# Substitutions in a minibinder against a cupin protein

Our target was a cupin domain-containing protein from Microbacteriaceae, possibly a single domain of it. The site spanned several loops, neighbouring strands and a small helical patch, mixing acidic side chains with aromatic and aliphatic surface.

The target sequence: MTASFPIALTHGTGRKNTPELSDYDDVSEQWKETEFLADTDPNHVLAGAWEGEPGWVRFDSWPYTEICFIQSGRVEVEDATGRKEAFGAGDAFLIPVGFAGIWRTLEPTQKIFVGVPVSNP

The starting binder, 89 residues long: DDYIIDLNVNVPSSYKDYLQKYVKEKGFTGIDLDKPITVSQFKEVFRIIRDSGVSYKERRRLMFKLRKHIYFQVPSESILDELEDVLLN

In silico complex, binder last:
Amino acid sequence: MTASFPIALTHGTGRKNTPELSDYDDVSEQWKETEFLADTDPNHVLAGAWEGEPGWVRFDSWPYTEICFIQSGRVEVEDATGRKEAFGAGDAFLIPVGFAGIWRTLEPTQKIFVGVPVSNP
Amino acid sequence: DDYIIDLNVNVPSSYKDYLQKYVKEKGFTGIDLDKPITVSQFKEVFRIIRDSGVSYKERRRLMFKLRKHIYFQVPSESILDELEDVLLN
């Protein structure tokens, strides 16, 4: 087993993923995002950088617990009861797996994110 | 070897119901989506959908949704790439 070196989570590097608008079931008429995924297979986490332009996506169930660190811009999350919270540059927050609600990118935003496995059923 | 995926863990039931529709419609009785299934069995389900006339766009959307929900159930992303290749090609 070989030890790994620290991996930078950097915009513009790593594996790029740019979902198409048609990949989402419930999304604003405009939605643009890019993920820059670090090579984290051996560490069993999903991590990288993310960039988005204004728009929204409704999620029926967030697929894994995700920790977000907002570097610039502003986002808002809204749950099924209408509770909203907004996060801007310097803020960090955790989205629990299974979260049902709306992610809104309120202005051009850059973030670092970490997706982690769930520990229980 | 042949890893296990459980569509009842962190996957919306509507995704499983969608897949089950095609398994049931084609009369395939060897796969029970209410239980953990092997990657090989999952590939068989994906082949059924691919060959059922489902559009490329719909198959791409299905893979996009499923990929993140099952990401941590397999030891590497290459297994997800294999599943995607079966569904899309």

Every structure and outcome here was computed rather than measured, so treat the effects on binding as plausible guesses.

At the outset, the binder's third helix made most of the contacts. Each candidate was built on the best design up to that point, the working design, and compared with it.

## Arg61→Met

We began with Arg61→Met, and predicted affinity fell. The arginine had formed a salt bridge with the target's Asp25, packed against Asp23 and hydrogen-bonded to the Ser22 backbone. Methionine merely rested against Asp25, suggesting that this acidic patch favored a charged hydrogen-bond donor.

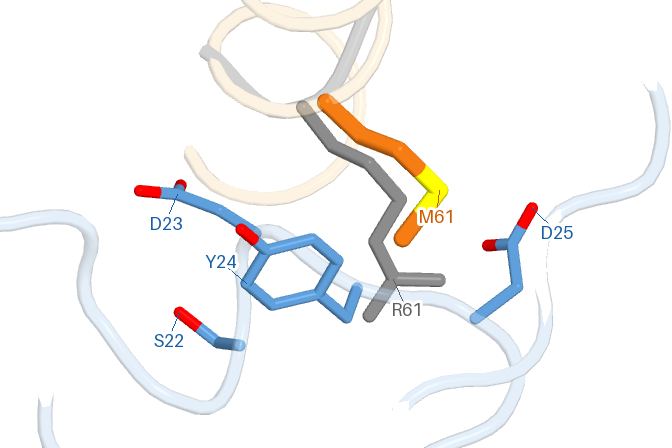
Arg61→Met near target Ser22 to Asp25, with the old side chain gray, the new one orange and target residues blue. These views use one predicted model apiece and draw its polar contacts as dashes; some don't hold up in repeat predictions, and the text doesn't count them.

## Lys68→Ala

Lys68→Ala left predicted affinity about the same, and the working design stood. Lysine, on the same helix, had paired with the target's Glu35 and lain against Pro63 and Tyr64. Alanine kept only Pro63, though new packing of binder Tyr71 and Phe72 on target Pro42 may have compensated.

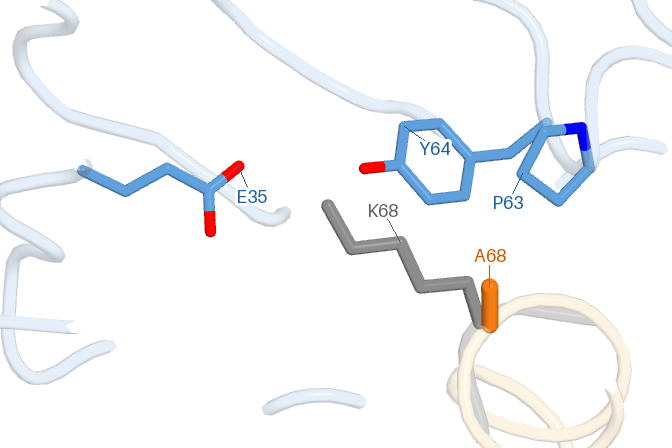
Lys68→Ala with target Glu35, Pro63 and Tyr64.

## Lys68→Leu

The Lys68→Leu candidate was predicted to bind more weakly. Leucine retained the target's Pro63 and Tyr64 but gave up Glu35. Since alanine had also lost that salt bridge, charge alone could not explain the drop. Perhaps a branched side chain fitted less comfortably.

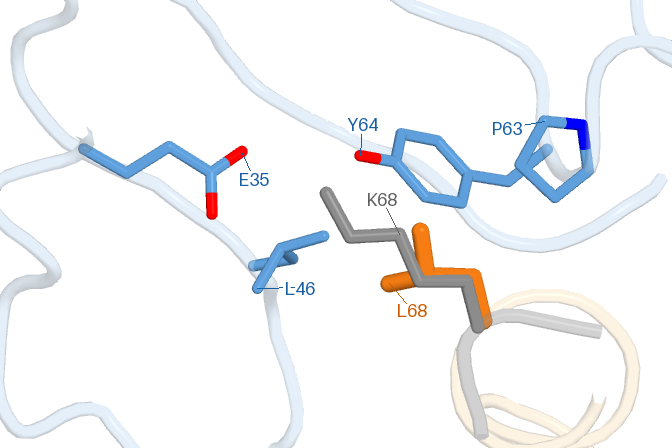
Lys68→Leu with target Glu35, Leu46, Pro63 and Tyr64.

## Phe64→His

Phe64→His made no appreciable difference to predicted binding and was not adopted. Both rings, projecting from the third helix, lay against the target's Pro19, Asp23 and Tyr24. This partly polar surface apparently accepted either flat side chain.

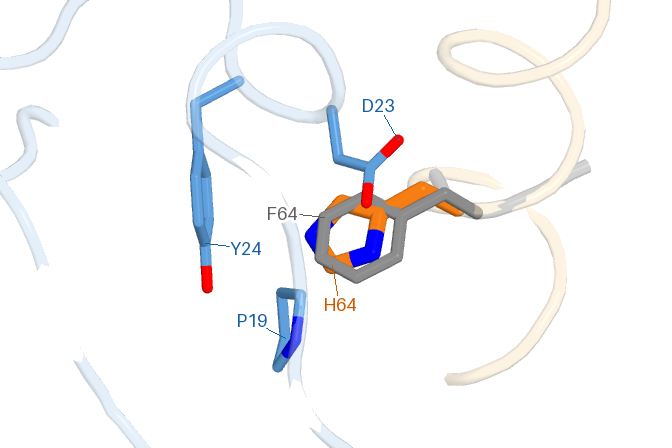
Phe64→His with target Pro19, Asp23 and Tyr24.

## Phe64→Tyr and His69→Ala

Together, Phe64→Tyr and His69→Ala were predicted to impair binding. Tyrosine preserved the phenylalanine's contacts. Histidine, further along the helix, had hydrogen-bonded to the backbone of target Ser61 and packed on Ser61 and Pro63, whereas alanine only grazed Pro63. That loss was a plausible cause, but neither substitution was tested alone.

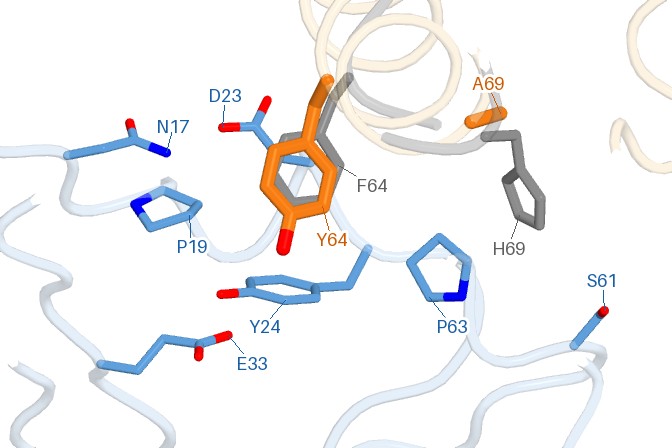
Phe64→Tyr and His69→Ala with target residues including Pro19, Tyr24, Ser61 and Pro63.

## Phe72→Trp

With Phe72→Trp, predicted affinity dropped. Near the end of the third helix, phenylalanine had nestled among the target's His44, Val45, Tyr64, Gly115, Val116 and Pro117. The candidate could not be placed reliably, so we could only suspect that tryptophan was too bulky.

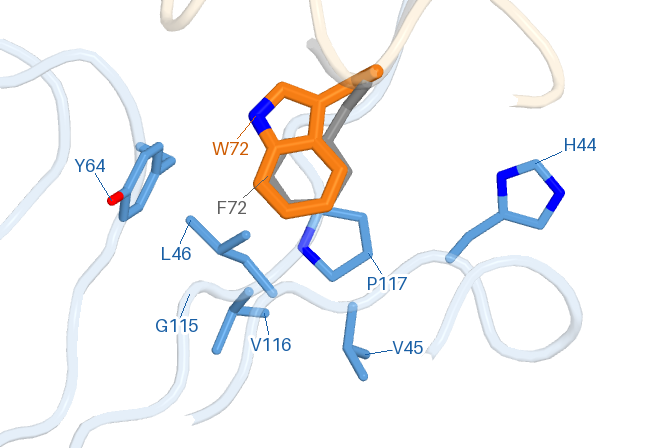
Phe72→Trp with target residues including His44, Tyr64 and Pro117.

## Glu77→Gln

Glu77→Gln, in the fourth helix, raised predicted affinity and entered the working design. Glutamate had made a salt bridge with the target's Arg15, but it also sat close to the negatively charged Asp41. Glutamine still hydrogen-bonded to Arg15, so it probably relieved repulsion while keeping a useful partner.

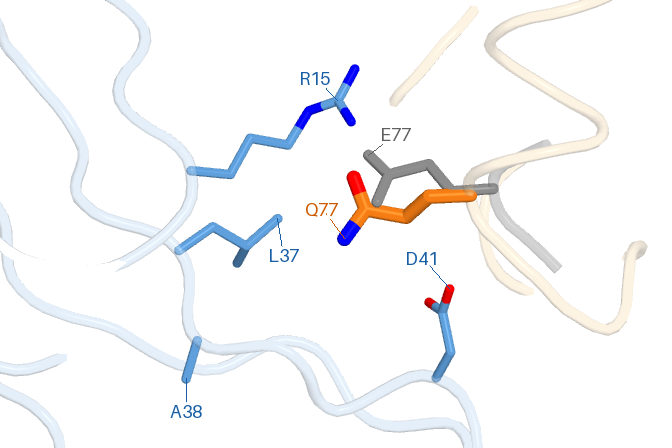
Glu77→Gln with target Arg15, Leu37, Ala38 and Asp41.

## Arg60→Gln and Lys68→Glu

The pair Arg60→Gln and Lys68→Glu was predicted to bind far more weakly. On the third helix, Arg60 had formed a salt bridge with target Asp23, and Lys68 with Glu35. No trustworthy pose emerged for the candidate. Removing positive charges and adding a negative one likely suited this acidic surface poorly, though we could not apportion the blame.

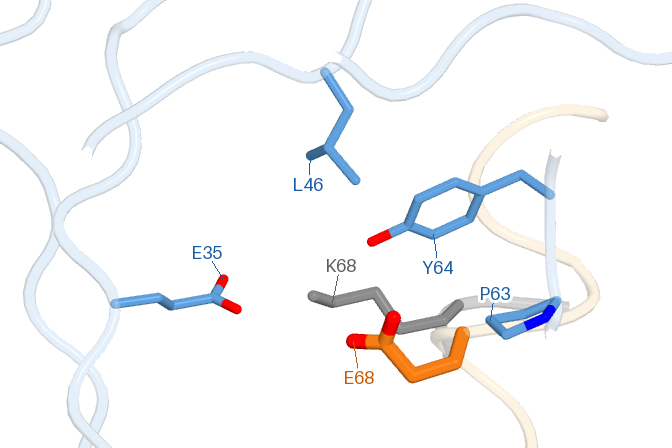
Lys68→Glu with target Glu35, Leu46, Pro63 and Tyr64, the variant laid onto the earlier design's pose.

## Phe72→Trp alongside Gln77

Phe72→Trp returned, now with Gln77 present, and predicted affinity fell again. Tryptophan touched only the target's Pro117 and Val118, abandoning most of the phenylalanine's pocket, which by then included Leu46. That supported the idea that the larger ring did not fit.

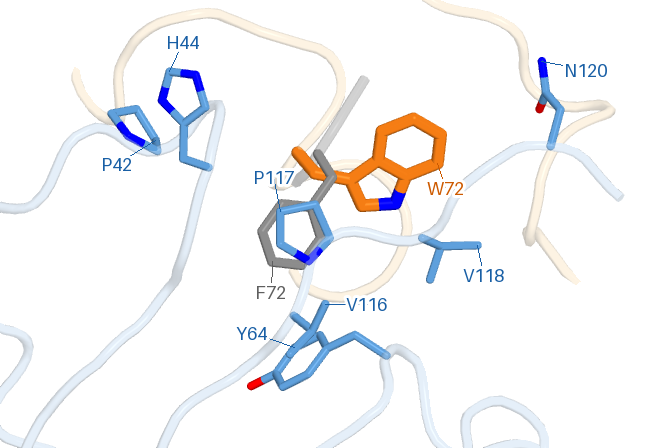
Phe72→Trp with target residues including His44, Tyr64, Pro117 and Val118.

## His69→Arg

His69→Arg was predicted to improve binding, and we carried it forward. In the working design, histidine had only packed against the target's Ser61 and Pro63. Arginine kept Pro63 and hydrogen-bonded to the Ser61 backbone, presumably helped by its reach. Nearby, binder Tyr71 gained hydrogen bonds to target Asp41 and the Val45 backbone, while binder Gln77 traded its hydrogen bond with Arg15 for packing.

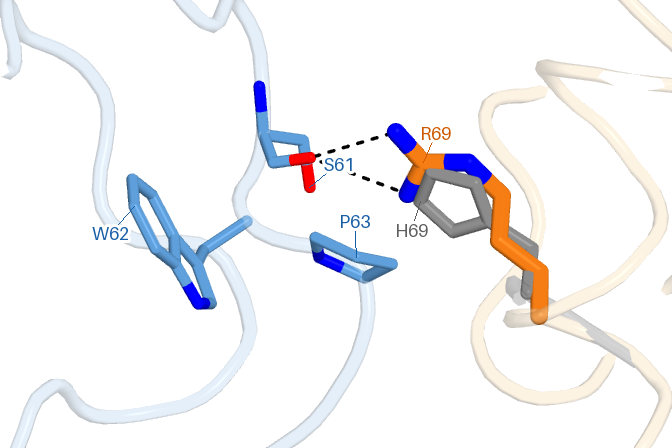
His69→Arg with target Ser61, Trp62 and Pro63.

## Tyr56→Arg

For Tyr56→Arg, the prediction was weaker binding. Neither side chain at this third-helix position touched the target consistently, so the contacts offered no explanation.

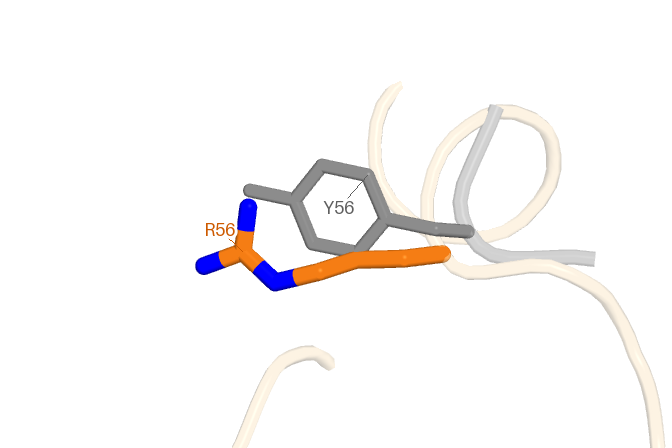
Tyr56→Arg, with no target residue close enough to draw.

## Pro12→Leu and Leu83→Met

Predicted affinity rose with Pro12→Leu and Leu83→Met, and both joined the working design. Neither position, one in a loop and the other in the fourth helix, held a steady target contact before or after.

Look at the neighbours, though. Binder Val9 now packed on target Pro121, and binder Asn10 and Val11 made backbone-to-backbone hydrogen bonds with it. Meanwhile, Asn10 let go of target Pro63, and binder Tyr71 and Ser76 lost contacts with Asp41. Replacing the rigid proline may have freed the loop, but the substitutions were never separated.

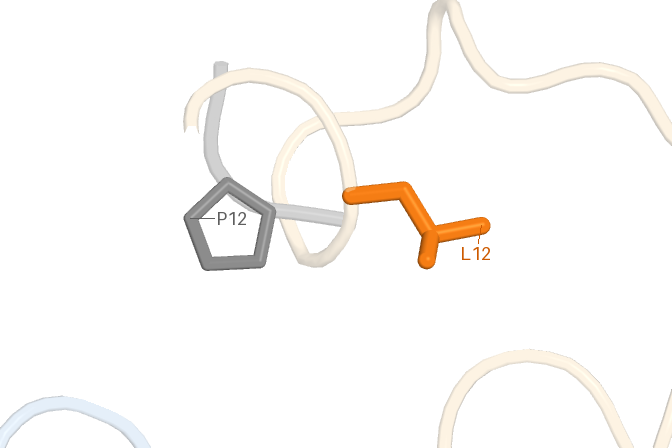
Pro12→Leu, with the old binder laid onto the new pose and no target residue close enough to draw.

## Asp81→Ala

Asp81→Ala lowered predicted affinity. From the fourth helix, aspartate had formed a salt bridge with the target's Arg15. Alanine made no lasting contact, and binder Gln77 also slipped off Arg15. That arginine seemed to favor an acidic partner here.

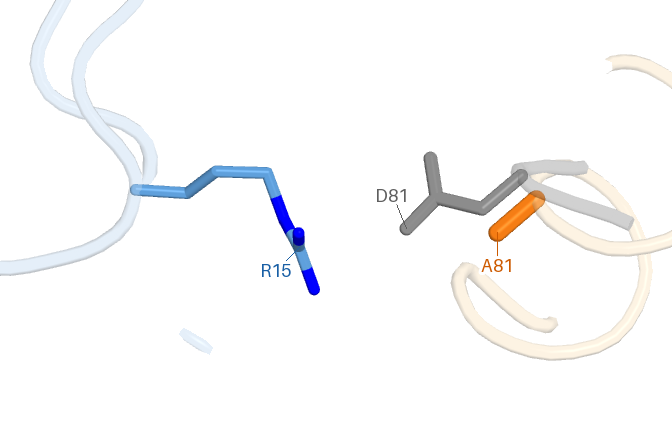
Asp81→Ala with target Arg15.

## Arg69→Asn and Asp81→Glu

Combining Arg69→Asn with Asp81→Glu sent predicted affinity down sharply. The original residues had engaged the target's Ser61 backbone and Arg15, respectively. Asparagine was shorter and uncharged, while glutamate kept the charge but added length. Either might have spoiled the geometry, and the pose was too uncertain to tell us.

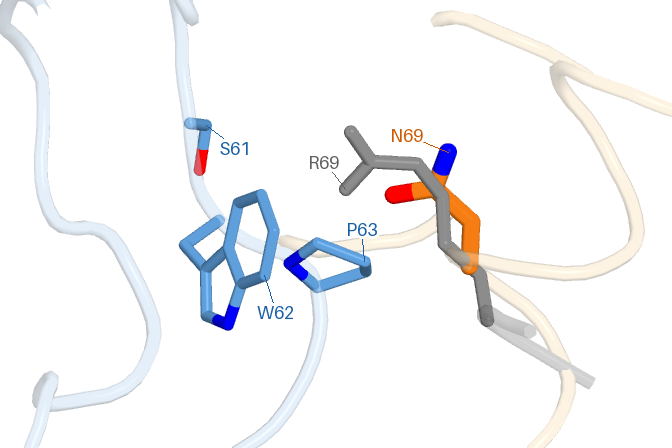
Arg69→Asn with target Ser61, Trp62 and Pro63.

## Phe72→Val

Phe72→Val was predicted to impair binding severely. Of the target pocket that phenylalanine had filled, valine reached only Pro117, and the binder's loop also lost its hold on Pro121. With both larger and smaller side chains faring worse, the pocket appeared to select for size and shape.

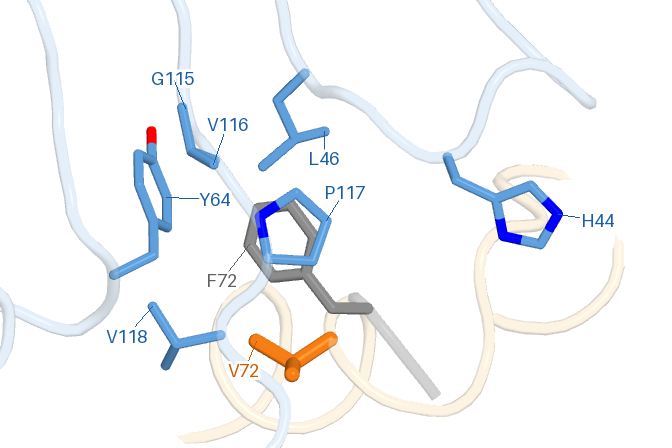
Phe72→Val with target residues including His44, Leu46, Tyr64 and Pro117.

## Phe64→Lys and Lys68→Met

A large fall in predicted affinity followed Phe64→Lys and Lys68→Met. Lys64 hydrogen-bonded to target Asn17 and still touched Asp23, but lost the ring's packing on Pro19 and Tyr24. Met68 kept the target's Leu46, Pro63 and Tyr64 without the Glu35 salt bridge. Alanine's earlier tolerance at 68 hinted that the missing ring mattered, although this pair could not establish that.

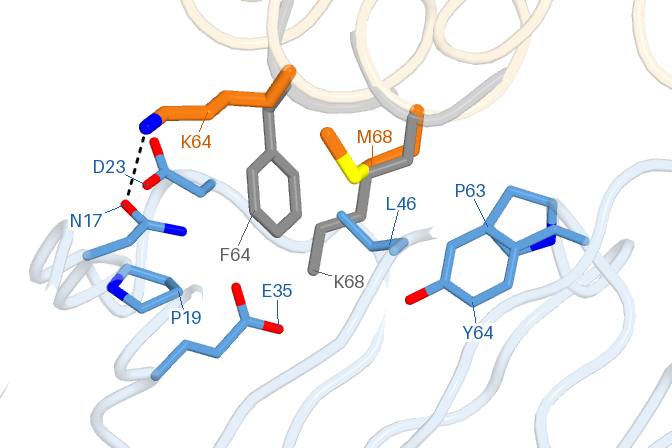
Phe64→Lys and Lys68→Met with target residues including Asn17, Pro19, Glu35 and Tyr64.

## What the target favored

The best design carried Pro12→Leu, His69→Arg, Glu77→Gln and Leu83→Met. It was predicted to bind far more tightly than the start, with a confidently modelled interface.

Its sequence: DDYIIDLNVNVLSSYKDYLQKYVKEKGFTGIDLDKPITVSQFKEVFRIIRDSGVSYKERRRLMFKLRKRIYFQVPSQSILDEMEDVLLN

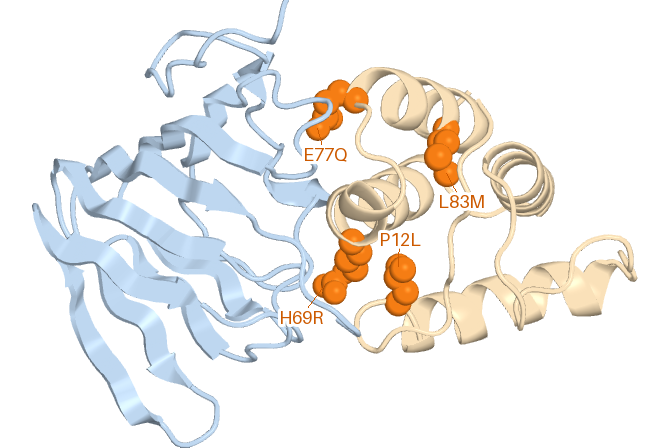
The final complex, target pale blue and binder pale orange, with side chains that differed from the start as orange spheres.

So what should you take away? The predictions favored a third helix carrying both rings and positive charges. Binder Phe72 filled the pocket around target His44, Tyr64 and Pro117, with Tyr71 packed beside it. Position 64 accepted phenylalanine or histidine against target Pro19 and Tyr24. Binder Arg60, Arg61 and Lys65 met the acidic patch of Glu20, Asp23 and Asp25, while Arg69 reached the target's Ser61 backbone. At 68, lysine or alanine served about equally.

Around target Arg15, the predictions favored an acid at binder position 81 but neutral glutamine at 77, near the target's Asp41. Loop backbone contacts with target Pro121 accompanied a further gain. They argued against resizing Phe72, placing leucine at 68, stripping positive charge from the helix facing the acidic patch, or assuming that a position away from the interface, such as Tyr56, was free to change.